# Tuning a nanobody against a bacterial DUF4258 protein

The target was a bacterial protein containing a DUF4258 domain, and the sequence used may represent only one domain of it. The site of interest ran from a helix, through a short loop, onto a group of strands, and mixed charged side chains with hydrophobic ones. The binder was a nanobody, or single antibody domain.

Target sequence: MTRIIYTVHAKERMAVRGITDQMVHEALEVPDERGIGYGSRTLAYRRFAQGRIKVVYVEEKEQIVVITVMWED

Starting nanobody: EVQLQASGGGLVQPGGSLRLSCAASGITSSIKDMSWYRQAPGKQREVVATISDSGRTNYQDSVEGRFTISRDMAKNTVYLQMNSLKPEDTAVYFCNAFLRSSGLSQYWGQGTQVTVSS

The two are predicted to dock like this:
């Protein structure tokens, strides 16, 4: 199974913004859309009742590293 | 089981072209999107291009205008047409498929080497 690793920055943003680990896991597992962001990072978007989140992450061979997470309205 | 088979890599001169293909087999649910990543020695794997099941494409800035991603929905195959190749495009290219299912459902193919050198 792919392991999900969070940067310190990502965890700080999640805490401040009220975005849970489960929301991030759902966006990574069942994204509404994927895109390409700054620095060639992968974007995963998912709509929740509270709004749409964007997860910025990097793919590695055996893990996903979440760089940051934000609400996108 | 789901398998992705990538092919089409090779050695080309700067300015040359290559066309990569990746066929998915063993599909048990619909493919939501397919993508190409690349990894140069000692560097992180980076996303190059994505294509959704509606045909929407996204490209890394460094390849936009030179590379074209496309897919054949009936064959579950994704292609990457690479034009105007540069030495910095040298890498192992990996295809990726994301399936509609419960849980994390992405799959990787084995890489195909692209080398751009005079």
């Amino acid at each position: 199974m792919t392991r999900i690793i969070y940067t310190v920055h990502a965890k700080e943003r999640m805490a401040v913004r009220g975005i849970t680990d489960q929301m991030v896991h759902e966006a990574l597992e069942v994204p509404d859309e994927r895109g390409i962001g700054y620095g060639s990072r992968t974007l995963a978007y998912r709509r929740f009742a509270q709004g749409r989140i964007k997860v910025v992450y990097v793919e590695e061979k055996e893990q996903i590293v979440v760089i940051t997470v934000m609400w996108e309205d | 089981e789901v398998q992705l088979q990538a092919s089409g890599g090779g050695l080309v001169q700067p300015g040359g072209s290559l066309r990569l293909s990746c066929a998915a087999s063993g599909i048990t649910s619909s493919i939501k999107d397919m993508s190409w990543y690349r990894q140069a020695p000692g560097k992180q794997r980076e996303v190059v291009a994505t294509i959704s099941d509606s045909g929407r494409t996204n490209y890394q800035d460094s390849v936009e205008g030179r590379f074209t991603i496309s897919r054949d929905m009936a064959k579950n195959t994704v292609y990457l047409q690479m034009n105007s190749l540069k030495p910095e495009d040298t890498a192992v290219y990996f295809c990726n498929a994301f399936l509609r299912s419960s849980g994390l459902s992405q799959y990787w193919g084995q890489g195909t080497q692209v080398t751009v050198s005079s």

All structures and binding outcomes here were computed, and none was checked by experiment. Residues are numbered sequentially along each chain, without an antibody numbering scheme. Each design was made from, and compared with, the best one so far, called the reference. The first reference was the starting nanobody, which had no reliable modelled position on the target.

## Design 1: Ser35Tyr

Binder Ser35, in CDR1, was exchanged for a large aromatic residue; with the reference not reliably docked, the serine had no known partners. The design was predicted to bind worse. It also lacked a dependable pose, so no contact could explain the decline.

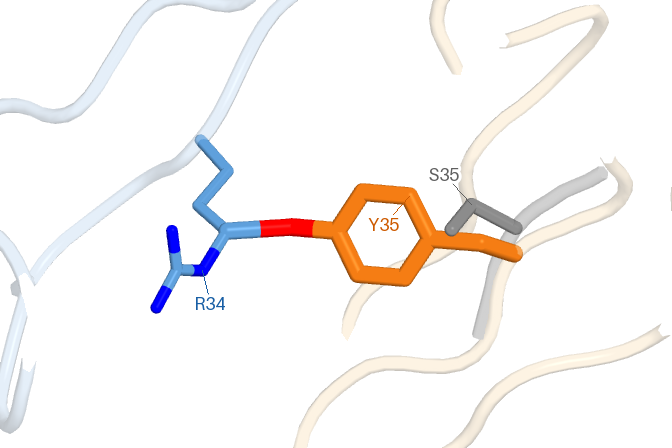
Ser35Tyr beside target Arg34, with the old side chain in gray, the new one in orange and the target in blue. Each close-up shows one of several predicted models, with close polar atoms joined by dashes; a bond that most other predictions lack is treated as absent in the text.

## Design 2: Ser35Thr + Gln106Asn

Binder Ser35 gained a methyl group, and Gln106 in CDR3 lost a methylene. Neither had an assignable contact. Predicted binding fell, and the placement stayed uncertain. Both edits were chemically mild, and their effects could not be separated.

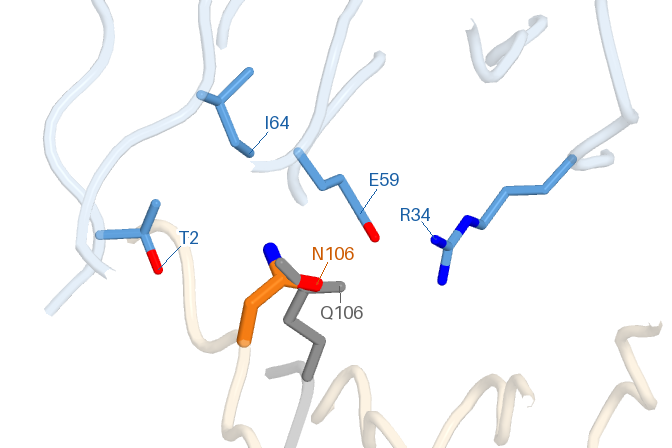
Gln106Asn with target Thr2, Arg34, Glu59 and Ile64.

## Design 3: Asp33Tyr + Ser35Ile

Two small polar CDR1 residues of the binder, both without established partners, became larger and more hydrophobic. This pair was predicted to bind worse than the reference. No trustworthy interface emerged to show which edit mattered.

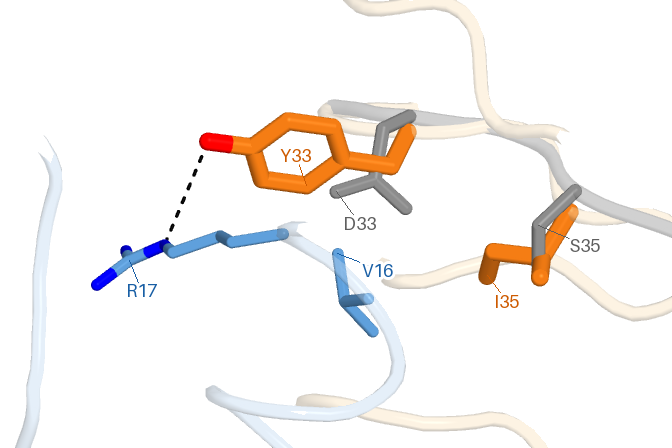
Asp33Tyr + Ser35Ile with target Val16 and Arg17, the old binder superimposed on the new pose.

## Design 4: Leu104Phe

In the binder's CDR3, Leu104, whose contacts were unknown, became an aromatic residue. The design was predicted to bind about as well as the reference, which was retained. Swapping one hydrophobic side chain for another left the docking unresolved.

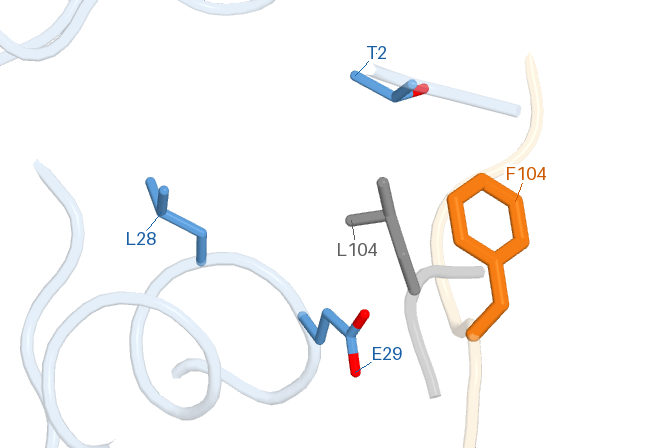
Leu104Phe near target Thr2, Leu28 and Glu29.

## Design 5: Asp33Trp

Binder Asp33, still without a defined partner, gave up its negative charge for an indole ring. The prediction was for worse binding. Either the lost charge or the added bulk might have been responsible, but there was no reliable pose to consult.

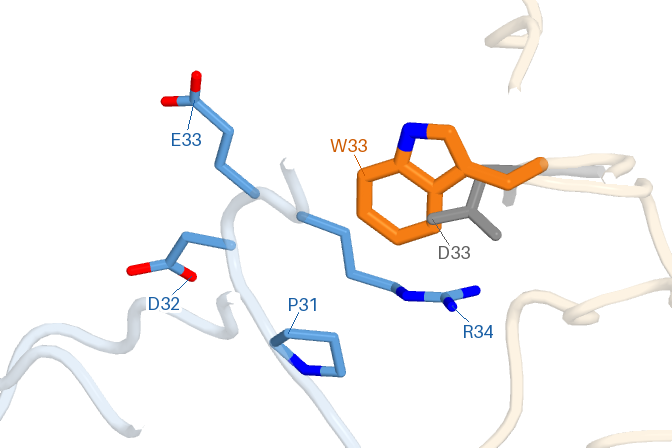
Asp33Trp with target Pro31, Asp32, Glu33 and Arg34.

## Design 6: Leu104Thr + Gln106Leu

These edits made binder position 104 more polar and position 106 more hydrophobic. Neither original residue could be placed against the target. The result was predicted to bind worse, and its equally uncertain placement offered no explanation.

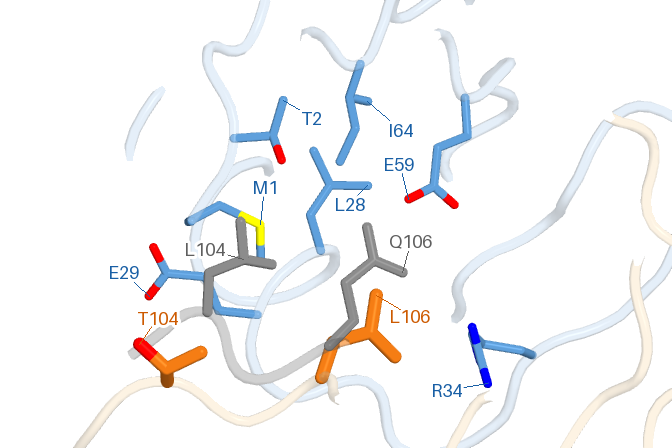
Leu104Thr + Gln106Leu amid target residues including Thr2, Leu28, Glu29, Arg34 and Glu59.

## Design 7: Asp33Trp + Leu104Thr

Two earlier edits were combined, again at binder positions with no established contacts. Predicted binding was worse, and the docking remained unsettled. Asp33Trp had been unfavorable alone, and adding the threonine did not rescue it.

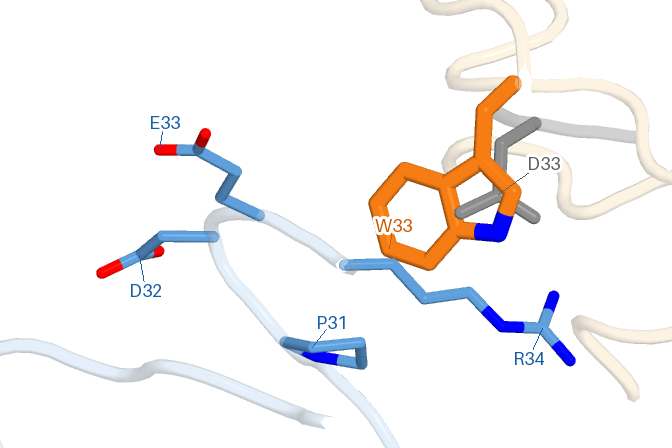
Asp33Trp in the double variant, with target Pro31, Asp32, Glu33 and Arg34.

## Design 8: Thr50Leu

Binder Thr50, in CDR2, had no identifiable partner and was replaced by a longer, wholly hydrophobic side chain. The design was predicted to bind far better and became the reference.

The nanobody now had a credible pose, with Leu50 lying against target Arg34 and Ile36. These residues sit two apart on a strand and so should face the same way. Leucine probably suited the nonpolar surface formed by the isoleucine and the aliphatic stem of the arginine, which the shorter, partly polar threonine would have covered less well.

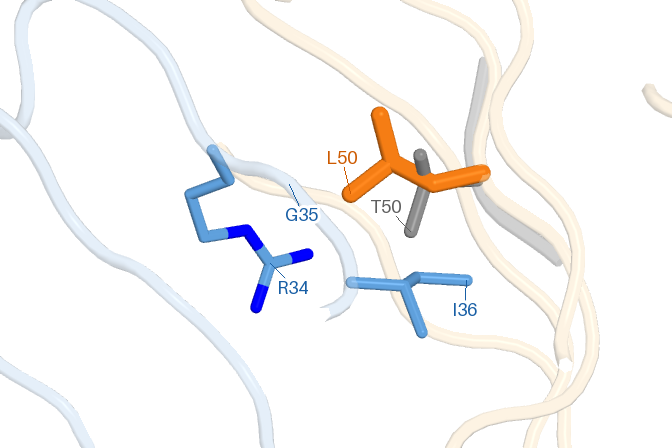
Thr50Leu against target Arg34, Gly35 and Ile36.

## Design 9: Phe98Met + Ser101Arg

Both edits lay in the binder's CDR3. Phe98 had rested against target Glu29, Pro31 and Arg34, while Ser101 had made no lasting contact. Together they were predicted to bind better, and both were carried forward.

Met98 kept the packing on target Pro31 and Arg34 but not on Glu29, and Arg101 only grazed target Val30. Elsewhere, binder framework residue Val47 gained a main-chain hydrogen bond with the main chain of target Ser40. A flexible methionine may have let the nanobody settle more comfortably, or the added positive charge may have suited the acidic surroundings. Neither edit was tested alone.

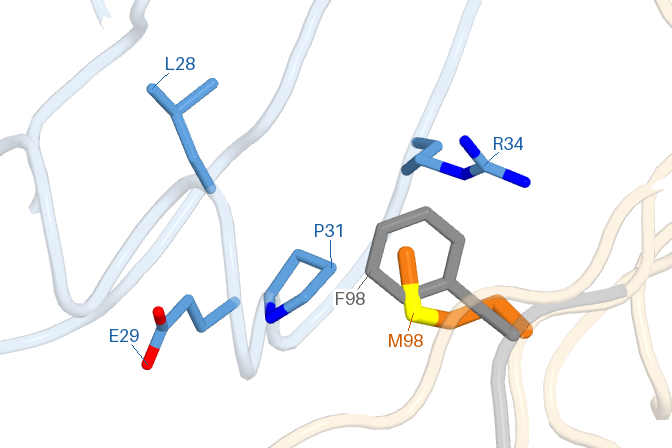
Phe98Met with target Leu28, Glu29, Pro31 and Arg34.

## Design 10: Ser35Leu + Gly103Trp

Binder Ser35 had lightly touched target Arg34, and Gly103 in CDR3 had brushed target Glu29 and Val30. Enlarging both gave a design predicted to bind far worse.

Leu35 found no steady partner, whereas Trp103 lay against target Thr2, Ile4 and Glu29, and binder Asn58 picked up target Gly35. However, binder Lys32 lost its packing on target Asp32, and the framework hydrogen bonds from Tyr37 to target Thr42 and from Val47 to target Ser40 disappeared. The added bulk, at either position, seemed to have shifted the nanobody off its existing contacts.

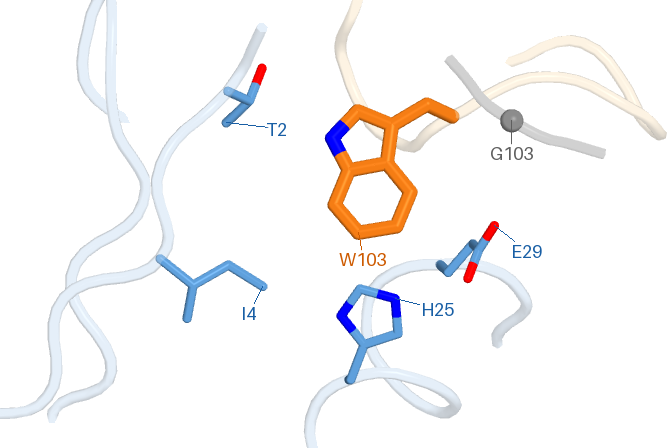
Gly103Trp with target Thr2, Ile4, His25 and Glu29, the old binder overlaid on the new pose.

## Design 11: Ser35Gly + Ser105Arg

Binder Ser35, at the edge of target Arg34, lost its side chain, while Ser105 in CDR3, in light contact with target Glu29, became arginine. Predicted binding dropped sharply.

Neither new residue held a target contact, so the arginine found no acidic partner. Binder Leu50 added packing on target Gly35, but Lys32 came away from target Asp32, and Tyr37 from target Thr42 and Glu59. These scattered losses suggested a disturbed fit, which could not be pinned on one edit.

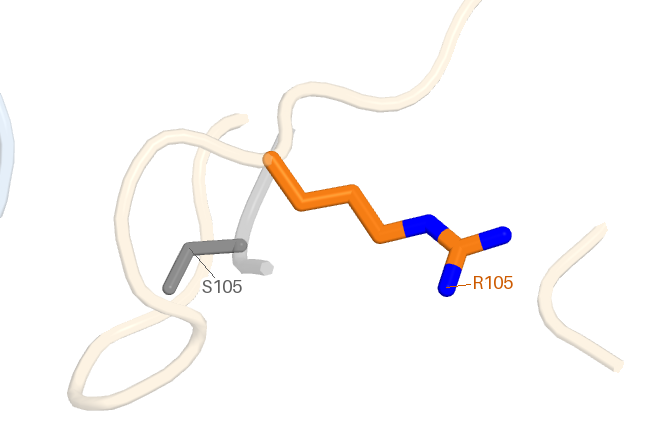
Ser105Arg, with the old binder superimposed on the new pose and no target residue near enough to draw.

## Design 12: Ser102Arg

Binder Ser102, in CDR3, had no persistent contact with the target. With arginine in its place, the design was predicted to bind better and took over as the reference.

Arg102 formed a salt bridge with target Glu26 in the helix and lay along target Val30. The neighboring binder Gly103 gained a backbone hydrogen bond to target Glu29. Arginine probably supplied both the reach and the charge to tie this loop to the acidic helix. It also came close to the positive target Arg46, a repulsion that the gains apparently outweighed.

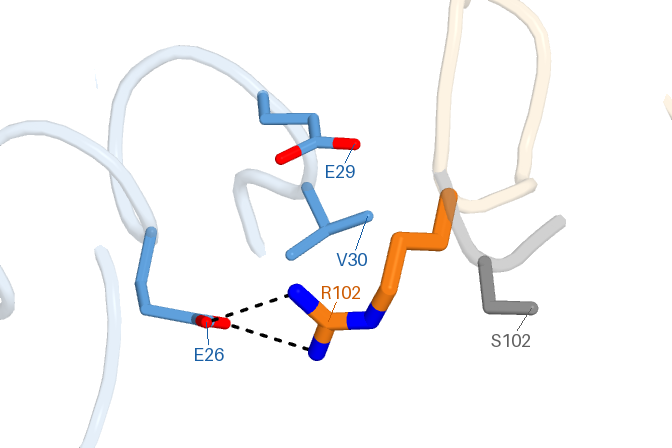
Ser102Arg with target Glu26, Glu29 and Val30.

## Design 13: Asp33Tyr

Binder Asp33 had packed against target Arg34 and formed a salt bridge with it. The tyrosine variant was predicted to bind far worse.

Tyr33 hydrogen-bonded to the backbone of target Asp32 and Arg34 and packed on target Glu33 and Arg34. Binder Asn58 and Leu104 also gained contacts, with target Ile36 and Glu29 respectively. But the salt bridge was gone, binder Lys32 lost its hold on target Asp32, and binder Tyr37 lost its hydrogen bond to target Thr42. The new contacts evidently did not make up for replacing a compact, charged partner of the arginine.

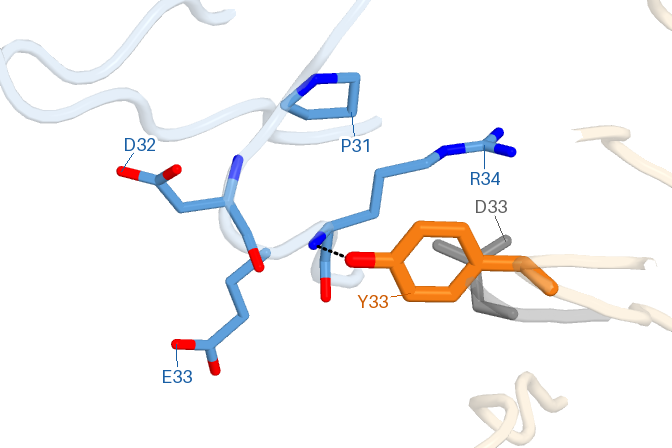
Asp33Tyr beside target Pro31, Asp32, Glu33 and Arg34.

## Design 14: Leu50Gly + Gly103Ala

Binder Leu50, which had covered target Arg34 and Ile36, was cut back to glycine. Gly103, whose backbone had bonded to target Glu29, gained a methyl group. A large loss in predicted binding followed.

Gly50 only skimmed target Ile36, and Ala103 made just glancing contact with target Glu29 and Val30. Binder Val47 lost its bond to target Ser40, and Arg102 moved away from target Glu26 and Arg46. Removing the leucine's packing was a plausible cause, although the alanine may also have altered the CDR3 backbone.

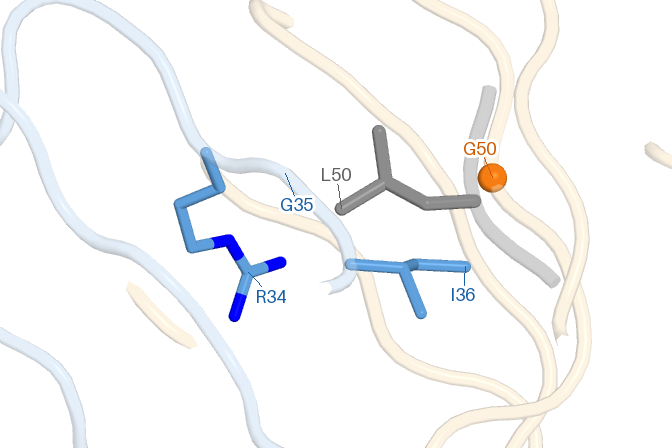
Leu50Gly with target Arg34, Gly35 and Ile36.

## Design 15: Ser35Thr

Binder Ser35, in marginal contact with target Arg34, became threonine, this time as the sole edit. The design was predicted to bind far worse.

Thr35 made a hydrogen bond to target Arg34, but binder Arg102 lost its salt bridge to target Glu26 and Gly103 its bond to target Glu29. Accommodating the extra methyl group may have repositioned the nanobody enough to loosen CDR3. A residue with little direct contact could thus still matter to the fit.

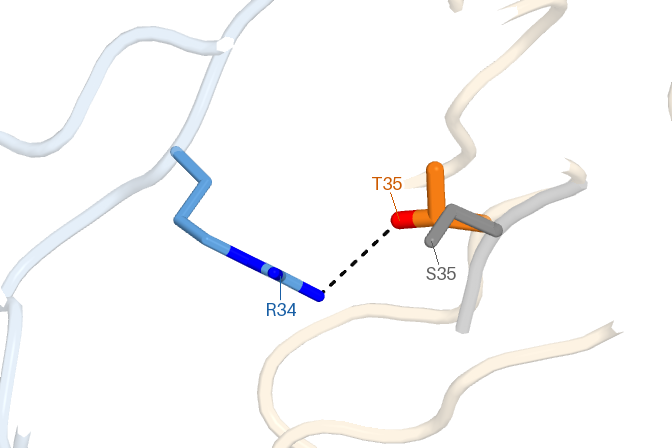
Ser35Thr next to target Arg34.

## Design 16: Leu50Tyr

An aromatic ring replaced binder Leu50, which had been seated on target Arg34 and Ile36. The predicted binding was much worse than that of the reference.

Tyr50 touched the same residues, yet binder Asp33 lost its packing on target Arg34, Val47 its bond to target Ser40, and Arg102 its salt bridge to target Glu26. The ring was probably too large for the space and disturbed the fit on either side.

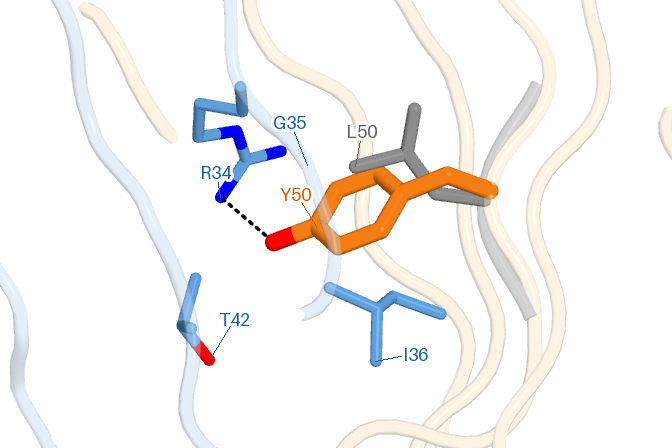
Leu50Tyr with target Arg34, Gly35, Ile36 and Thr42.

## Design 17: Asp33Glu

Binder Asp33, the salt-bridge partner of target Arg34, was lengthened by one methylene with its charge unchanged. This design was predicted to bind far worse.

Glu33 kept both the salt bridge and the packing. Binder Lys32 gained a hydrogen bond to the backbone of target Pro31, and Leu50 reached target Gly35. However, binder Val47, Arg102 and Gly103 lost their polar links to target Ser40, Glu26 and Glu29 respectively. Charge alone was therefore not enough; the longer side chain likely held the arginine at the expense of the wider alignment.

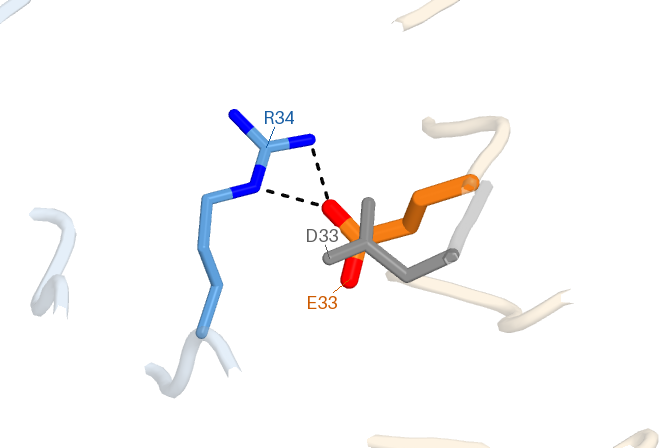
Asp33Glu beside target Arg34.

## Design 18: Leu50Ile

Binder Leu50, in contact with target Arg34 and Ile36, was swapped for its isomer, which branches nearer the backbone. The design was predicted to bind worse, though less severely than the tyrosine variant.

Ile50 lay against target Arg34, Gly35 and Ile36, while binder Asp33 lost its packing on Arg34. Since size and hydrophobicity were nearly unchanged, shape was the likely cause. Threonine, also less favorable here than leucine, shares that early branch.

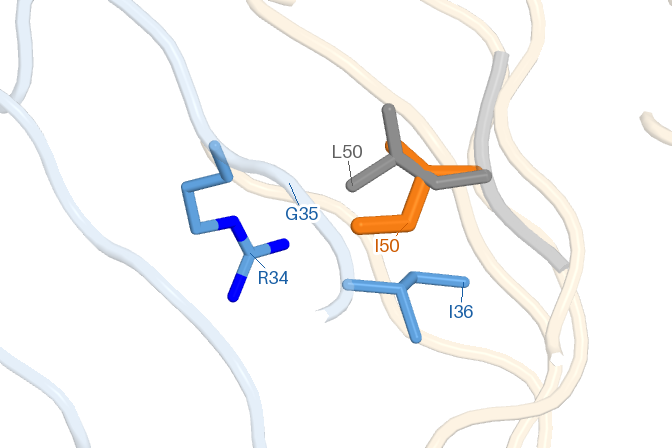
Leu50Ile against target Arg34, Gly35 and Ile36.

## The best design and what the target wants

The best design was design 12, carrying Thr50Leu + Phe98Met + Ser101Arg + Ser102Arg. It had a confidently modelled interface and was predicted to bind far better than the starting nanobody.

Final nanobody: EVQLQASGGGLVQPGGSLRLSCAASGITSSIKDMSWYRQAPGKQREVVALISDSGRTNYQDSVEGRFTISRDMAKNTVYLQMNSLKPEDTAVYFCNAMLRRRGLSQYWGQGTQVTVSS

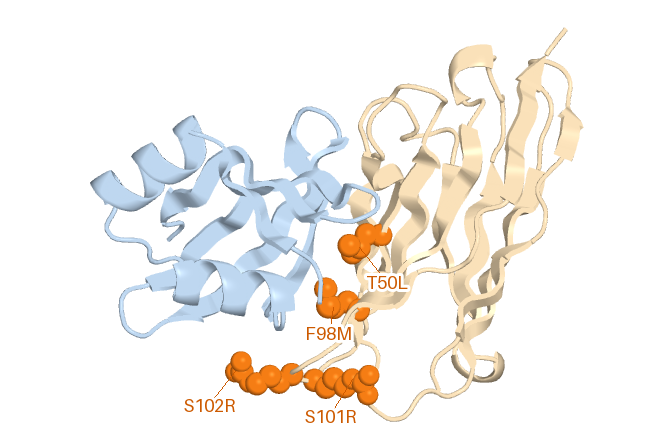
The final complex, with the target in pale blue, the binder in pale orange and the side chains that differ from the start as orange spheres.

The predictions favored a binder built around target Arg34 and Ile36. Binder position 50 did best with leucine on their nonpolar surface, and position 33 with a short, acidic aspartate paired to the arginine. Binder Met98 packed on target Pro31 and Arg34, while Asn96 and Gln106 hydrogen-bonded to that same arginine. At the helix, the models favored a long, positive side chain at binder position 102 to reach target Glu26, with the backbone of Gly103 bonding to target Glu29.

Unedited binder residues carried much of the remaining interface, though most were never varied. Lys32 met target Asp32, and Arg56 formed a salt bridge with target Glu33. In the framework, Glu46, Val47 and Gln60 bonded to target Ser40, Tyr37 to target Thr42 and Gln44 to target Glu60, while Tyr37, Arg45 and Trp108 packed on target Glu59.

The predictions argued against enlarging binder Asp33, even with its charge preserved, and against aromatic or β-branched residues in place of Leu50. Every design that replaced binder Ser35 or Gly103 fared worse, although the glycine was only changed alongside other edits. Above all, they disfavored gaining a local contact at the cost of the links to target Glu26, Ser40 or Thr42.